# A minibinder against a DjlA-like domain from Celeribacter

Our target was a co-chaperone DjlA N-terminal domain-containing protein from Celeribacter. The site combined one face of a helix with a neighbouring stretch made up largely of loops.

The target sequence was: MLAVLGVAVTAFFYMNRARNAANAASDLIGMADDLRLAVRRFGFTRKSGTHPVEQIEDARIAVAALVKAVIDEAGYPTSELILQYVIRLQKDLDFSLTDAEEIKTLADWLIASCNGSSTAITRLARKLYKLAGSDGYGPVEGILHSIYAGVGQKPNAKQLDSLAEIRRLMRAK

The starting minibinder, 63 residues long, was: SPDDYDEQPRAFFRRQIADAQRALREVLADGSLSPETRAEQAASLRKDIRIFKKFVAFLSEPL

Computed backbone of the complex, before any changes:
């Protein structure tokens, strides 16, 4: 069967399955249980009255969100750049594909909770320093450069300034 | 406002769901897209919506 026909048939079955299972209350309860198990693997714990960044307990989440915030400093990323981001979360931070896609969404929420990428960089760098000390900086820089190398590009001058600020906040050499 | 997430954390993801559902309708109706591009973009949007719904459910649990 042609790959194009197979994709269309697969999409049709996903649409029909979603409609048939669209009892919102039942679907949402099942989804909450699935994500609760995944979030425990991520080391992110809900706390009432606490900023979402303070709920990060795993340095890998802080690194992933900080890298995404630096990407966002250059504007809305292309789908190709986001693909590389997800690949590097898997390769460098040891996430499964499913977990990496959920971490990307968590990262976007954390950044929005800081009211933008510039404020998020400051807050996430301080959080990462609390979690991992100065040793947390190297992965941020390395992963960011690997993502851009994957699309044949380099971080721009604003993004390099952001890395320098992160380096300073994290007291890294 | 700057603090919408702190007061209505589910509201952030509900807005993302609404935006993605609108984008999905536009992709499915866009006659200028190749069938491959339409299928890829629709699949990506459906995946995003599924993930956003997981976060709404997670944020709706009692602490």
């Amino acid at each position: 069967m042609l790959a194009v026909l197979g994709v269309a048939v697969t999409a049709f079955f996903y649409m029909n399955r979603a409609r048939n299972a669209a009892n919102a209350a039942s679907d949402l309860i099942g989804m909450a249980d699935d994500l609760r198990l995944a979030v425990r693997r991520f080391g992110f714990t809900r706390k009432s009255g606490t900023h979402p960044v303070e709920q990060i307990e795993d340095a890998r989440i802080a690194v992933a969100a900080l890298v995404k915030a630096v990407i966002d400093e250059a504007g809305y990323p292309t789908s190709e750049l986001i693909l590389q981001y997800v690949i590097r979360l898997q390769k460098d931070l040891d996430f499964s594909l499913t977990d990496a896609e959920e971490i990307k969404t968590l990262a976007d929420w954390l950044i929005a909770s800081c009211n933008g990428s510039s404020t998020a960089i400051t807050r996430l760098a301080r959080k990462l320093y609390k979690l991992a000390g100065s040793d947390g900086y190297g992965p941020v820089e390395g992963i960011l450069h690997s993502i851009y190398a994957g699309v044949g590009q380099k971080p721009n001058a604003k993004q390099l300034d952001s890395l320098a600020e992160i380096r300073r906040l994290m007291r890294a050499k | 406002s700057p603090d919408d997430y702190d007061e209505q954390p589910r509201a952030f993801f509900r807005r993302q769901i609404a935006d993605a559902q609108r984008a999905l309708r536009e992709v499915l109706a866009d006659g200028s897209l190749s069938p491959e591009t339409r299928a890829e973009q629709a699949a990506s949007l459906r995946k995003d919506i599924r993930i956003f719904k997981k976060f709404v459910a997670f944020l709706s649990e009692p602490l």

The binder's first helix laid F12 and F13 against the target's W109. Its second helix ran past the target's E101, E102, T105 and L106, and its tail reached the target loop carrying R46 and S48.

Every structure and binding outcome I will describe was computed, and nothing was measured. Each variant was made from, and compared with, the best design so far, which I will call the template.

## Along the target helix

Let's begin with I51A. On the binder's second helix, I51 rested against the target's E101, E102 and T105. The mutant was predicted to bind less avidly than the template, and it was set aside. It could not be placed reliably on the target, so there were no new contacts to inspect. My inference is that alanine was too short to cover the threonine and the carbon stems of the glutamates.

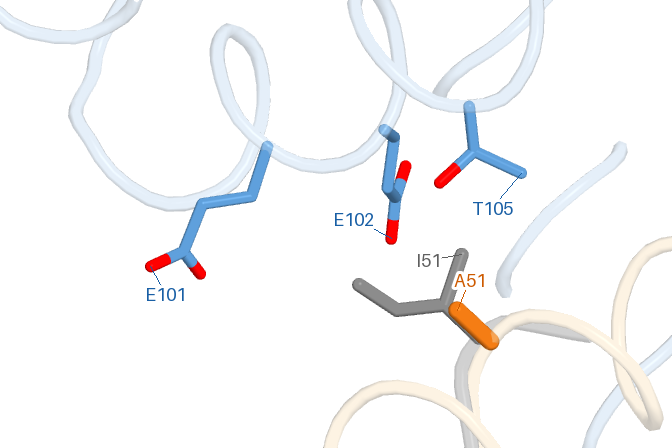
I51A is overlaid on the template's pose near the target's E101, E102 and T105, with the old side chain gray, the new one orange and target residues blue. Each close-up shows one of several predicted models, with close polar atoms joined by dashes; the discussion ignores those that don't recur across predictions.

Next came F12I, on the first helix, where the phenylalanine lay against the target's W109 and A112. With this swap applied, binding was expected to go down, and the template stayed. No dependable complex emerged. Isoleucine is hydrophobic too, but its branched shape probably made a poor substitute for a flat ring beside tryptophan.

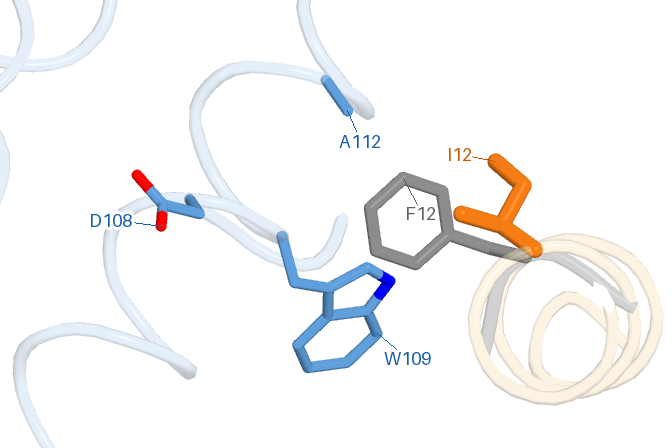
F12I is overlaid on the template's pose beside the target's D108, W109 and A112.

A57Y changed a second-helix alanine that had no lasting contact with the target. If I had to sum up the prediction in a word, it would be neutral, and the swap was not kept. The binder shifted on the target, yet the tyrosine found no regular partner either, which may be why the extra bulk bought nothing.

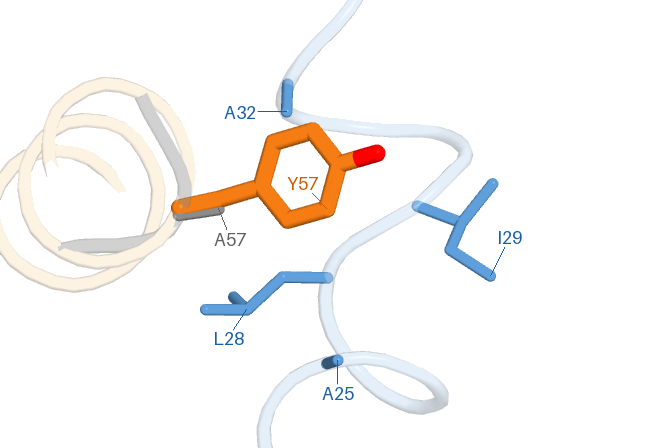
A57Y is shown with the old binder laid onto the new pose, near the target's A25, L28, I29 and A32.

K54A replaced a second-helix lysine that formed a salt bridge with the target's E102. With this swap, the binder ranked below the template in predicted binding, so the lysine stayed. The variant's placement was uncertain, but alanine cannot pair with a carboxylate, and losing that attraction was the likely cost.

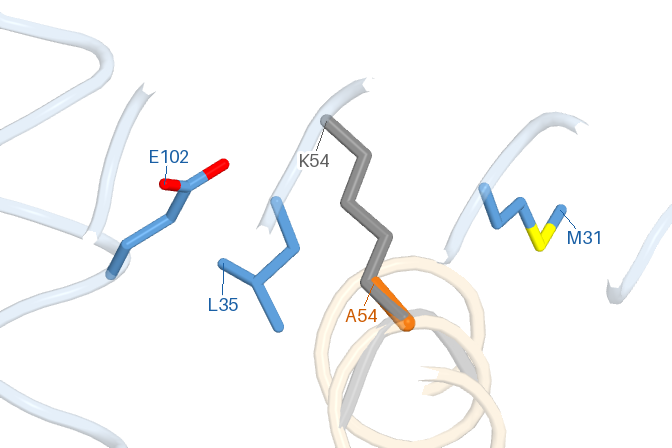
K54A is overlaid on the template's pose near the target's M31, L35 and E102.

F12Y returned to the first-helix ring that touched the target's W109 and A112. The modeled complex suggested that this swap tightened binding greatly, and the variant became the template. The tyrosine touched the same residues, so the contacts alone did not explain the gain. It preserved the aromatic ring, and its hydroxyl may have suited a partly exposed spot.

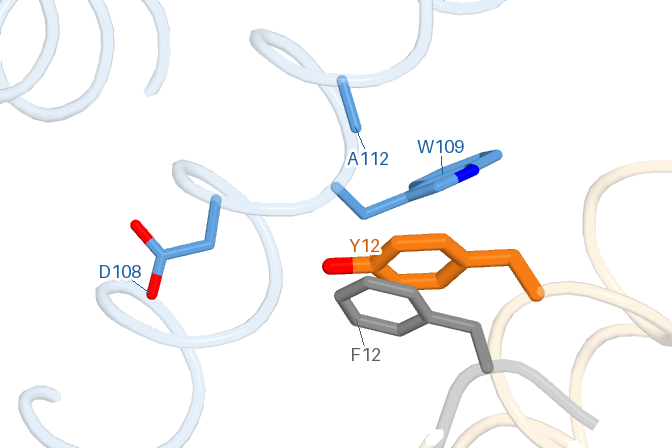
F12Y is shown beside the target's D108, W109 and A112.

## The second helix and the target loop

Now consider Y12E + E36V + F58R. The binder's Y12 sat on the target's W109 and A112, while its E36, early in the second helix, had no consistent partner. Its F58 nestled among the target's L37, V39, F44 and R46, with a backbone hydrogen bond to that arginine. This mutant was predicted to bind far less avidly than the template and was dropped. It gave no trustworthy bound structure. Trading interface rings for charges plausibly did the damage, although I cannot apportion it among the swaps.

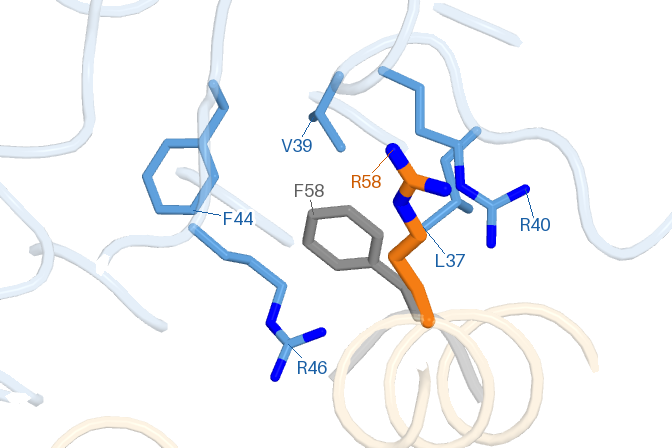
F58R is overlaid on the template's pose among the target's L37, V39, R40, F44 and R46.

I51N revisited the isoleucine lying across the target's E101, E102 and T105. Once it was applied, predicted binding fell sharply, and the template held. The binder adopted a different pose, with the asparagine against the target's M31. Taken with the alanine variant, this suggested that the position needed both bulk and hydrophobic character.

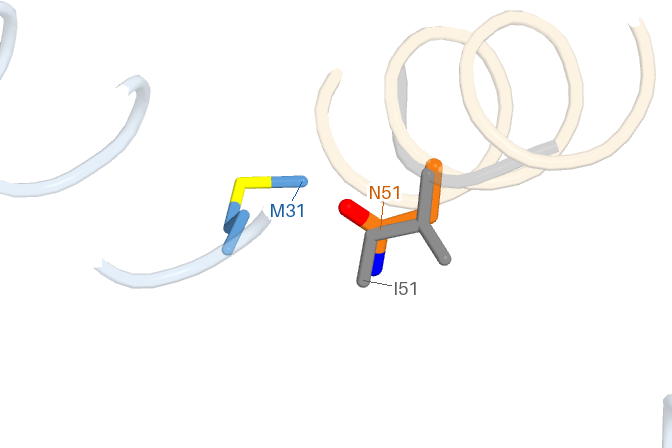
I51N is shown with the old binder laid onto the new pose, beside the target's M31.

L59F altered the end of the second helix, where leucine touched the target's W109 and made a backbone hydrogen bond to its R46. In a word, the prediction was better, and this became the template. The phenylalanine kept those interactions and also packed against the target's F44 and R46. Elsewhere, the binder's Q8 settled against the target's W109 and hydrogen-bonded to it and to S113. The larger ring probably helped by spanning the space between the target's helix and loop.

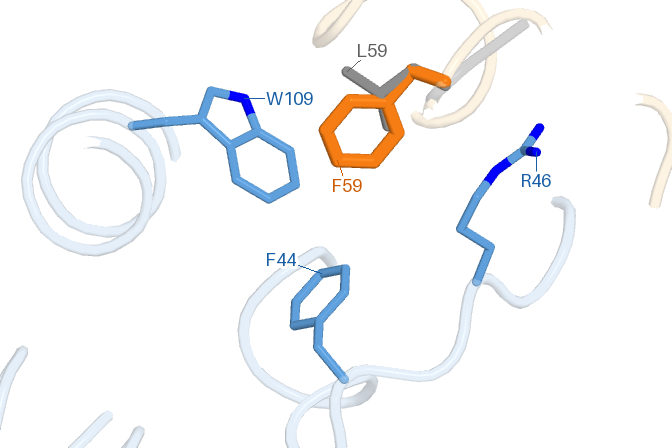
L59F is shown with the target's F44, R46 and W109.

F58L + F59I + E61W changed the same corner. The binder's F58 contacted the target's L37, V39, R40, F44 and R46, and its F59 met the target's F44, R46 and W109. In the tail, E61 formed a salt bridge with the target's R40, and each of these binder residues hydrogen-bonded to R46 through its backbone. With these swaps, the binder ranked far below the template in predicted binding and was discarded. No convincing arrangement was found. Smaller side chains and a lost charge pair could each have contributed, but the variant did not separate them.

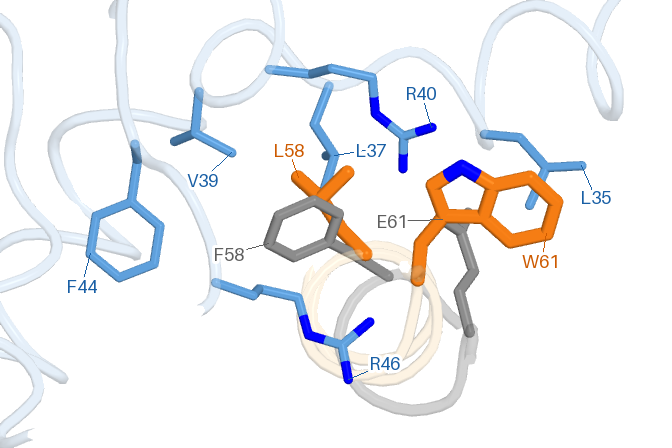
F58L and E61W are overlaid on the template's pose near the target's L37, V39, R40, F44 and R46.

F13M + K54I + F55A involved both binder helices. F13 leaned on the target's T105 and W109, while K54 touched the target's L37 and paired with its E102. F55 sat among the target's L37, V39, E102, T105 and L106. The modeling suggested much looser binding, so the template was retained. The complex was too uncertain to read. I suspect a combined loss of ring packing and charge pairing, though only position 54 had been changed alone, and then to alanine.

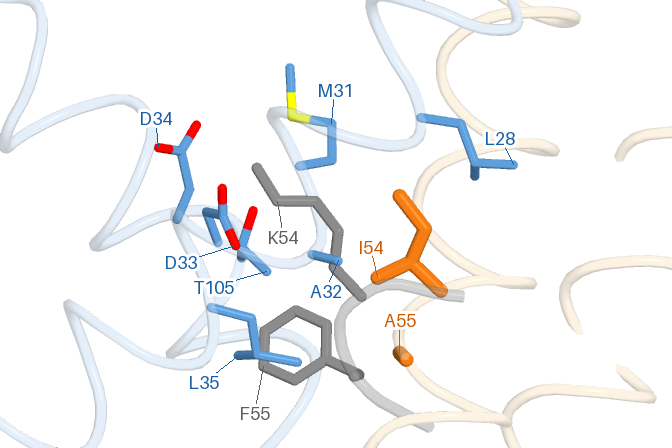
K54I and F55A are shown with target residues including M31, D33, L35 and T105.

## The starts of the binder helices

P35E replaced a proline at the start of the second helix that made no sustained target contact. The mutant was expected to bind about as well as the template, which stayed in place. The glutamate found no partner either, presumably because it lay too far from the site.

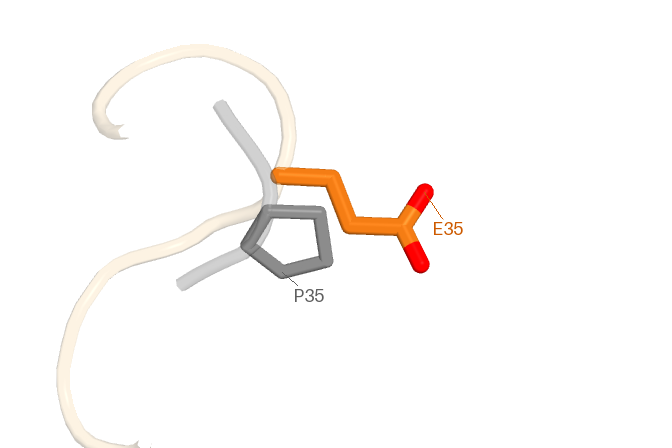
P35E is shown with no target residue close enough to be drawn.

Q8K + P9A + P35E combined that swap with two early in the first helix. The binder's Q8 hydrogen-bonded to the target's W109 and S113, and both Q8 and P9 rested on that tryptophan. With these swaps applied, predicted binding went up, and all three entered the template.

The new K8 only grazed the target's W109, A9 still packed against it, and the binder's E35 remained unengaged. Meanwhile, the binder's D6 gave up contacts with the target's S48 and G49 for a salt bridge with its R46. Since P35E alone had been neutral, the first-helix pair was the likelier source, perhaps through a small repositioning, but neither swap could be credited individually.

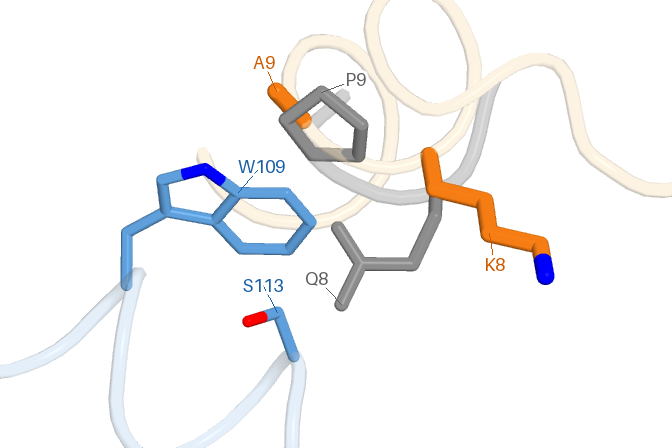
Q8K and P9A are shown beside the target's W109 and S113.

## The flank of the second helix

K53D reversed the charge of a second-helix lysine that had no persistent target contact. My one-word summary of the prediction would be neutral, and the template was unchanged. The aspartate also stayed unpaired. Unlike its neighbour K54, this binder position apparently had no charge partner to lose.

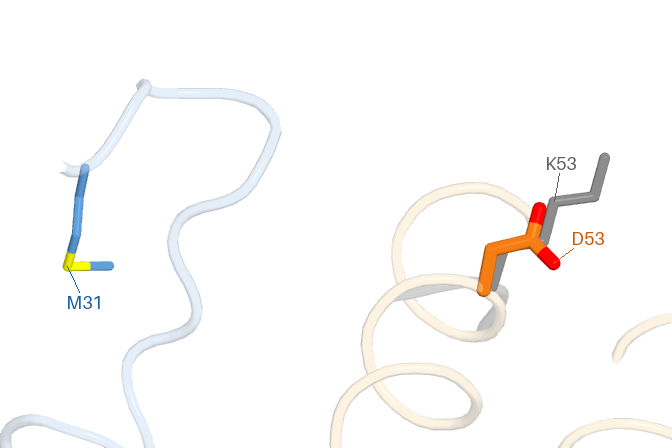
K53D is shown near the target's M31.

A57D put an acid in place of the binder's unengaged A57. With it, the binder ranked alongside the template in predicted binding, and the alanine was kept. The aspartate formed no stable contact and probably faced solvent, where a charge is easily accommodated.

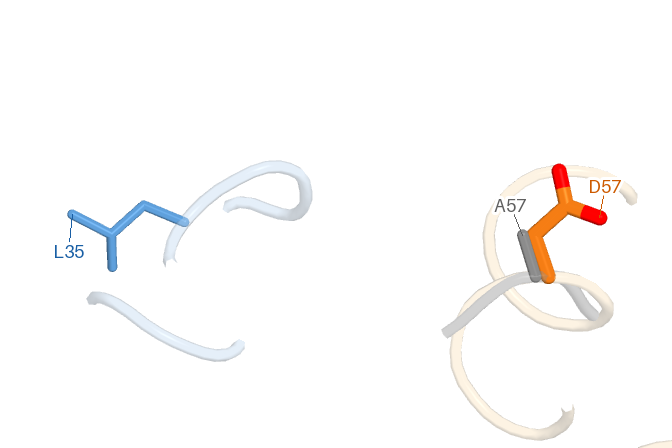
A57D is shown near the target's L35.

A57W placed a large ring at that same partnerless position. The modeled complex suggested essentially no change in binding, so alanine stayed again. The tryptophan did reach the target's D34, but resting a ring on an aspartate at the rim presumably offered little. An added contact need not mean a better design.

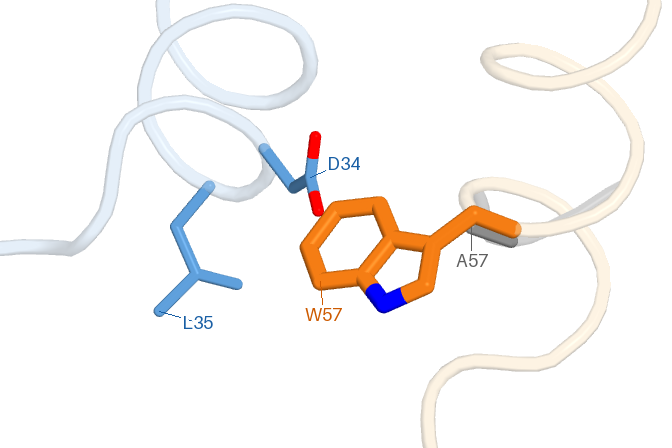
A57W is shown beside the target's D34 and L35.

## The tail and the first-helix face

L63Y changed the binder's C-terminal leucine, which lay against the target's R46 and S48. The mutant was predicted to bind much as the template did, and it was not carried forward. Tyrosine kept those contacts, touched the target's K47 and hydrogen-bonded to the backbone of its S48. At an exposed chain end, flexibility and competition from water may have offset those additions.

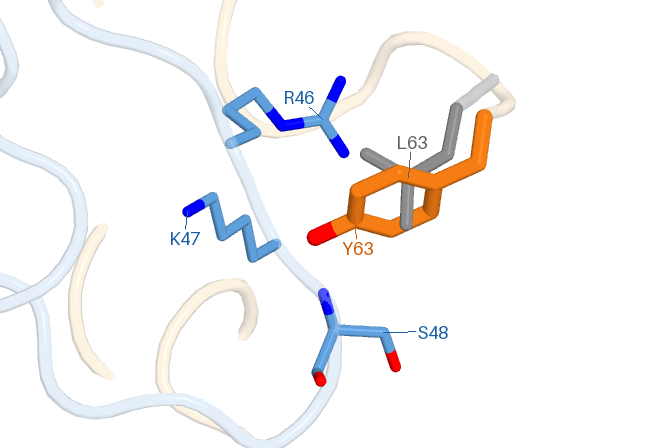
L63Y is shown with the target's R46, K47 and S48.

F13D replaced the first-helix ring that covered the target's T105 and W109. With this swap applied, computed binding went down, and the phenylalanine stayed. The aspartate held no steady contact. Elsewhere, the binder's E61 gained a salt bridge with the target's R36, while its K54 stopped packing against the target's L37. A short, charged side chain was probably unable to replace a ring on that tryptophan surface.

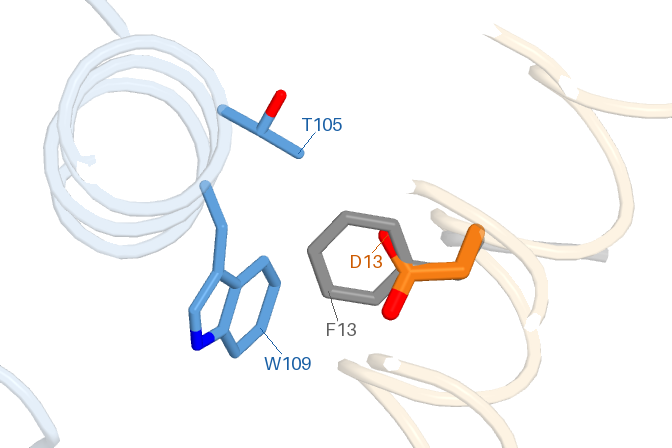
F13D is shown beside the target's T105 and W109.

## The interface as a whole

The best design overall carried Q8K + P9A + F12Y + P35E + L59F, and it ranked far above the start in predicted binding.

Its sequence was: SPDDYDEKARAYFRRQIADAQRALREVLADGSLSEETRAEQAASLRKDIRIFKKFVAFFSEPL

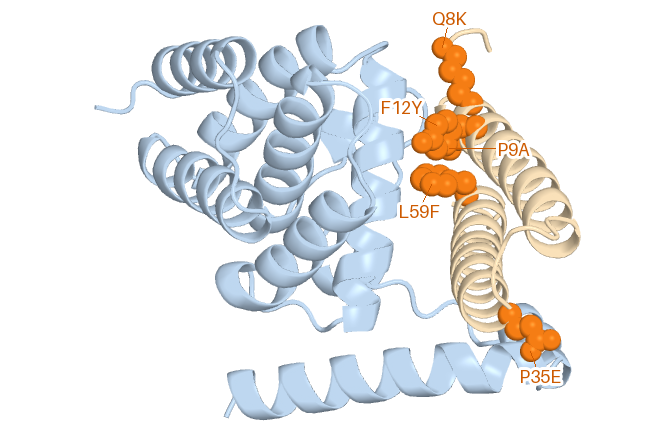
The final complex is shown with the target pale blue, the binder pale orange and the side chains that differ from the start as orange spheres.

So what did this target want from a binder? In this confidently modeled interface, the predictions favored aromatic rings around the target's W109: tyrosine at binder position 12 and phenylalanine at 13 and 59, the last also reaching the target's F44 and R46. The binder's F55 and F58 covered the patch around the target's L37 and V39, though they were only ever changed alongside other residues. Binder position 51 favored a bulky hydrophobic side chain over the target's T105.

Charge pairs bordered that core. The binder's K54 with the target's E102 had the support of a single swap, while the binder's K47, E61 and D6 were modeled pairing with the target's E101, R40 and R46, respectively. The binder's K8, A9 and E35 were favored only as a group, and single swaps at its positions 35, 53, 57 and 63 made little difference.

The predictions argued against giving up the ring at binder position 12 or 13, putting a small or polar residue at 51, or removing the positive charge at 54. They favored a continuous aromatic and hydrophobic surface joining the target's helix to its loop, with complementary charges along the edge.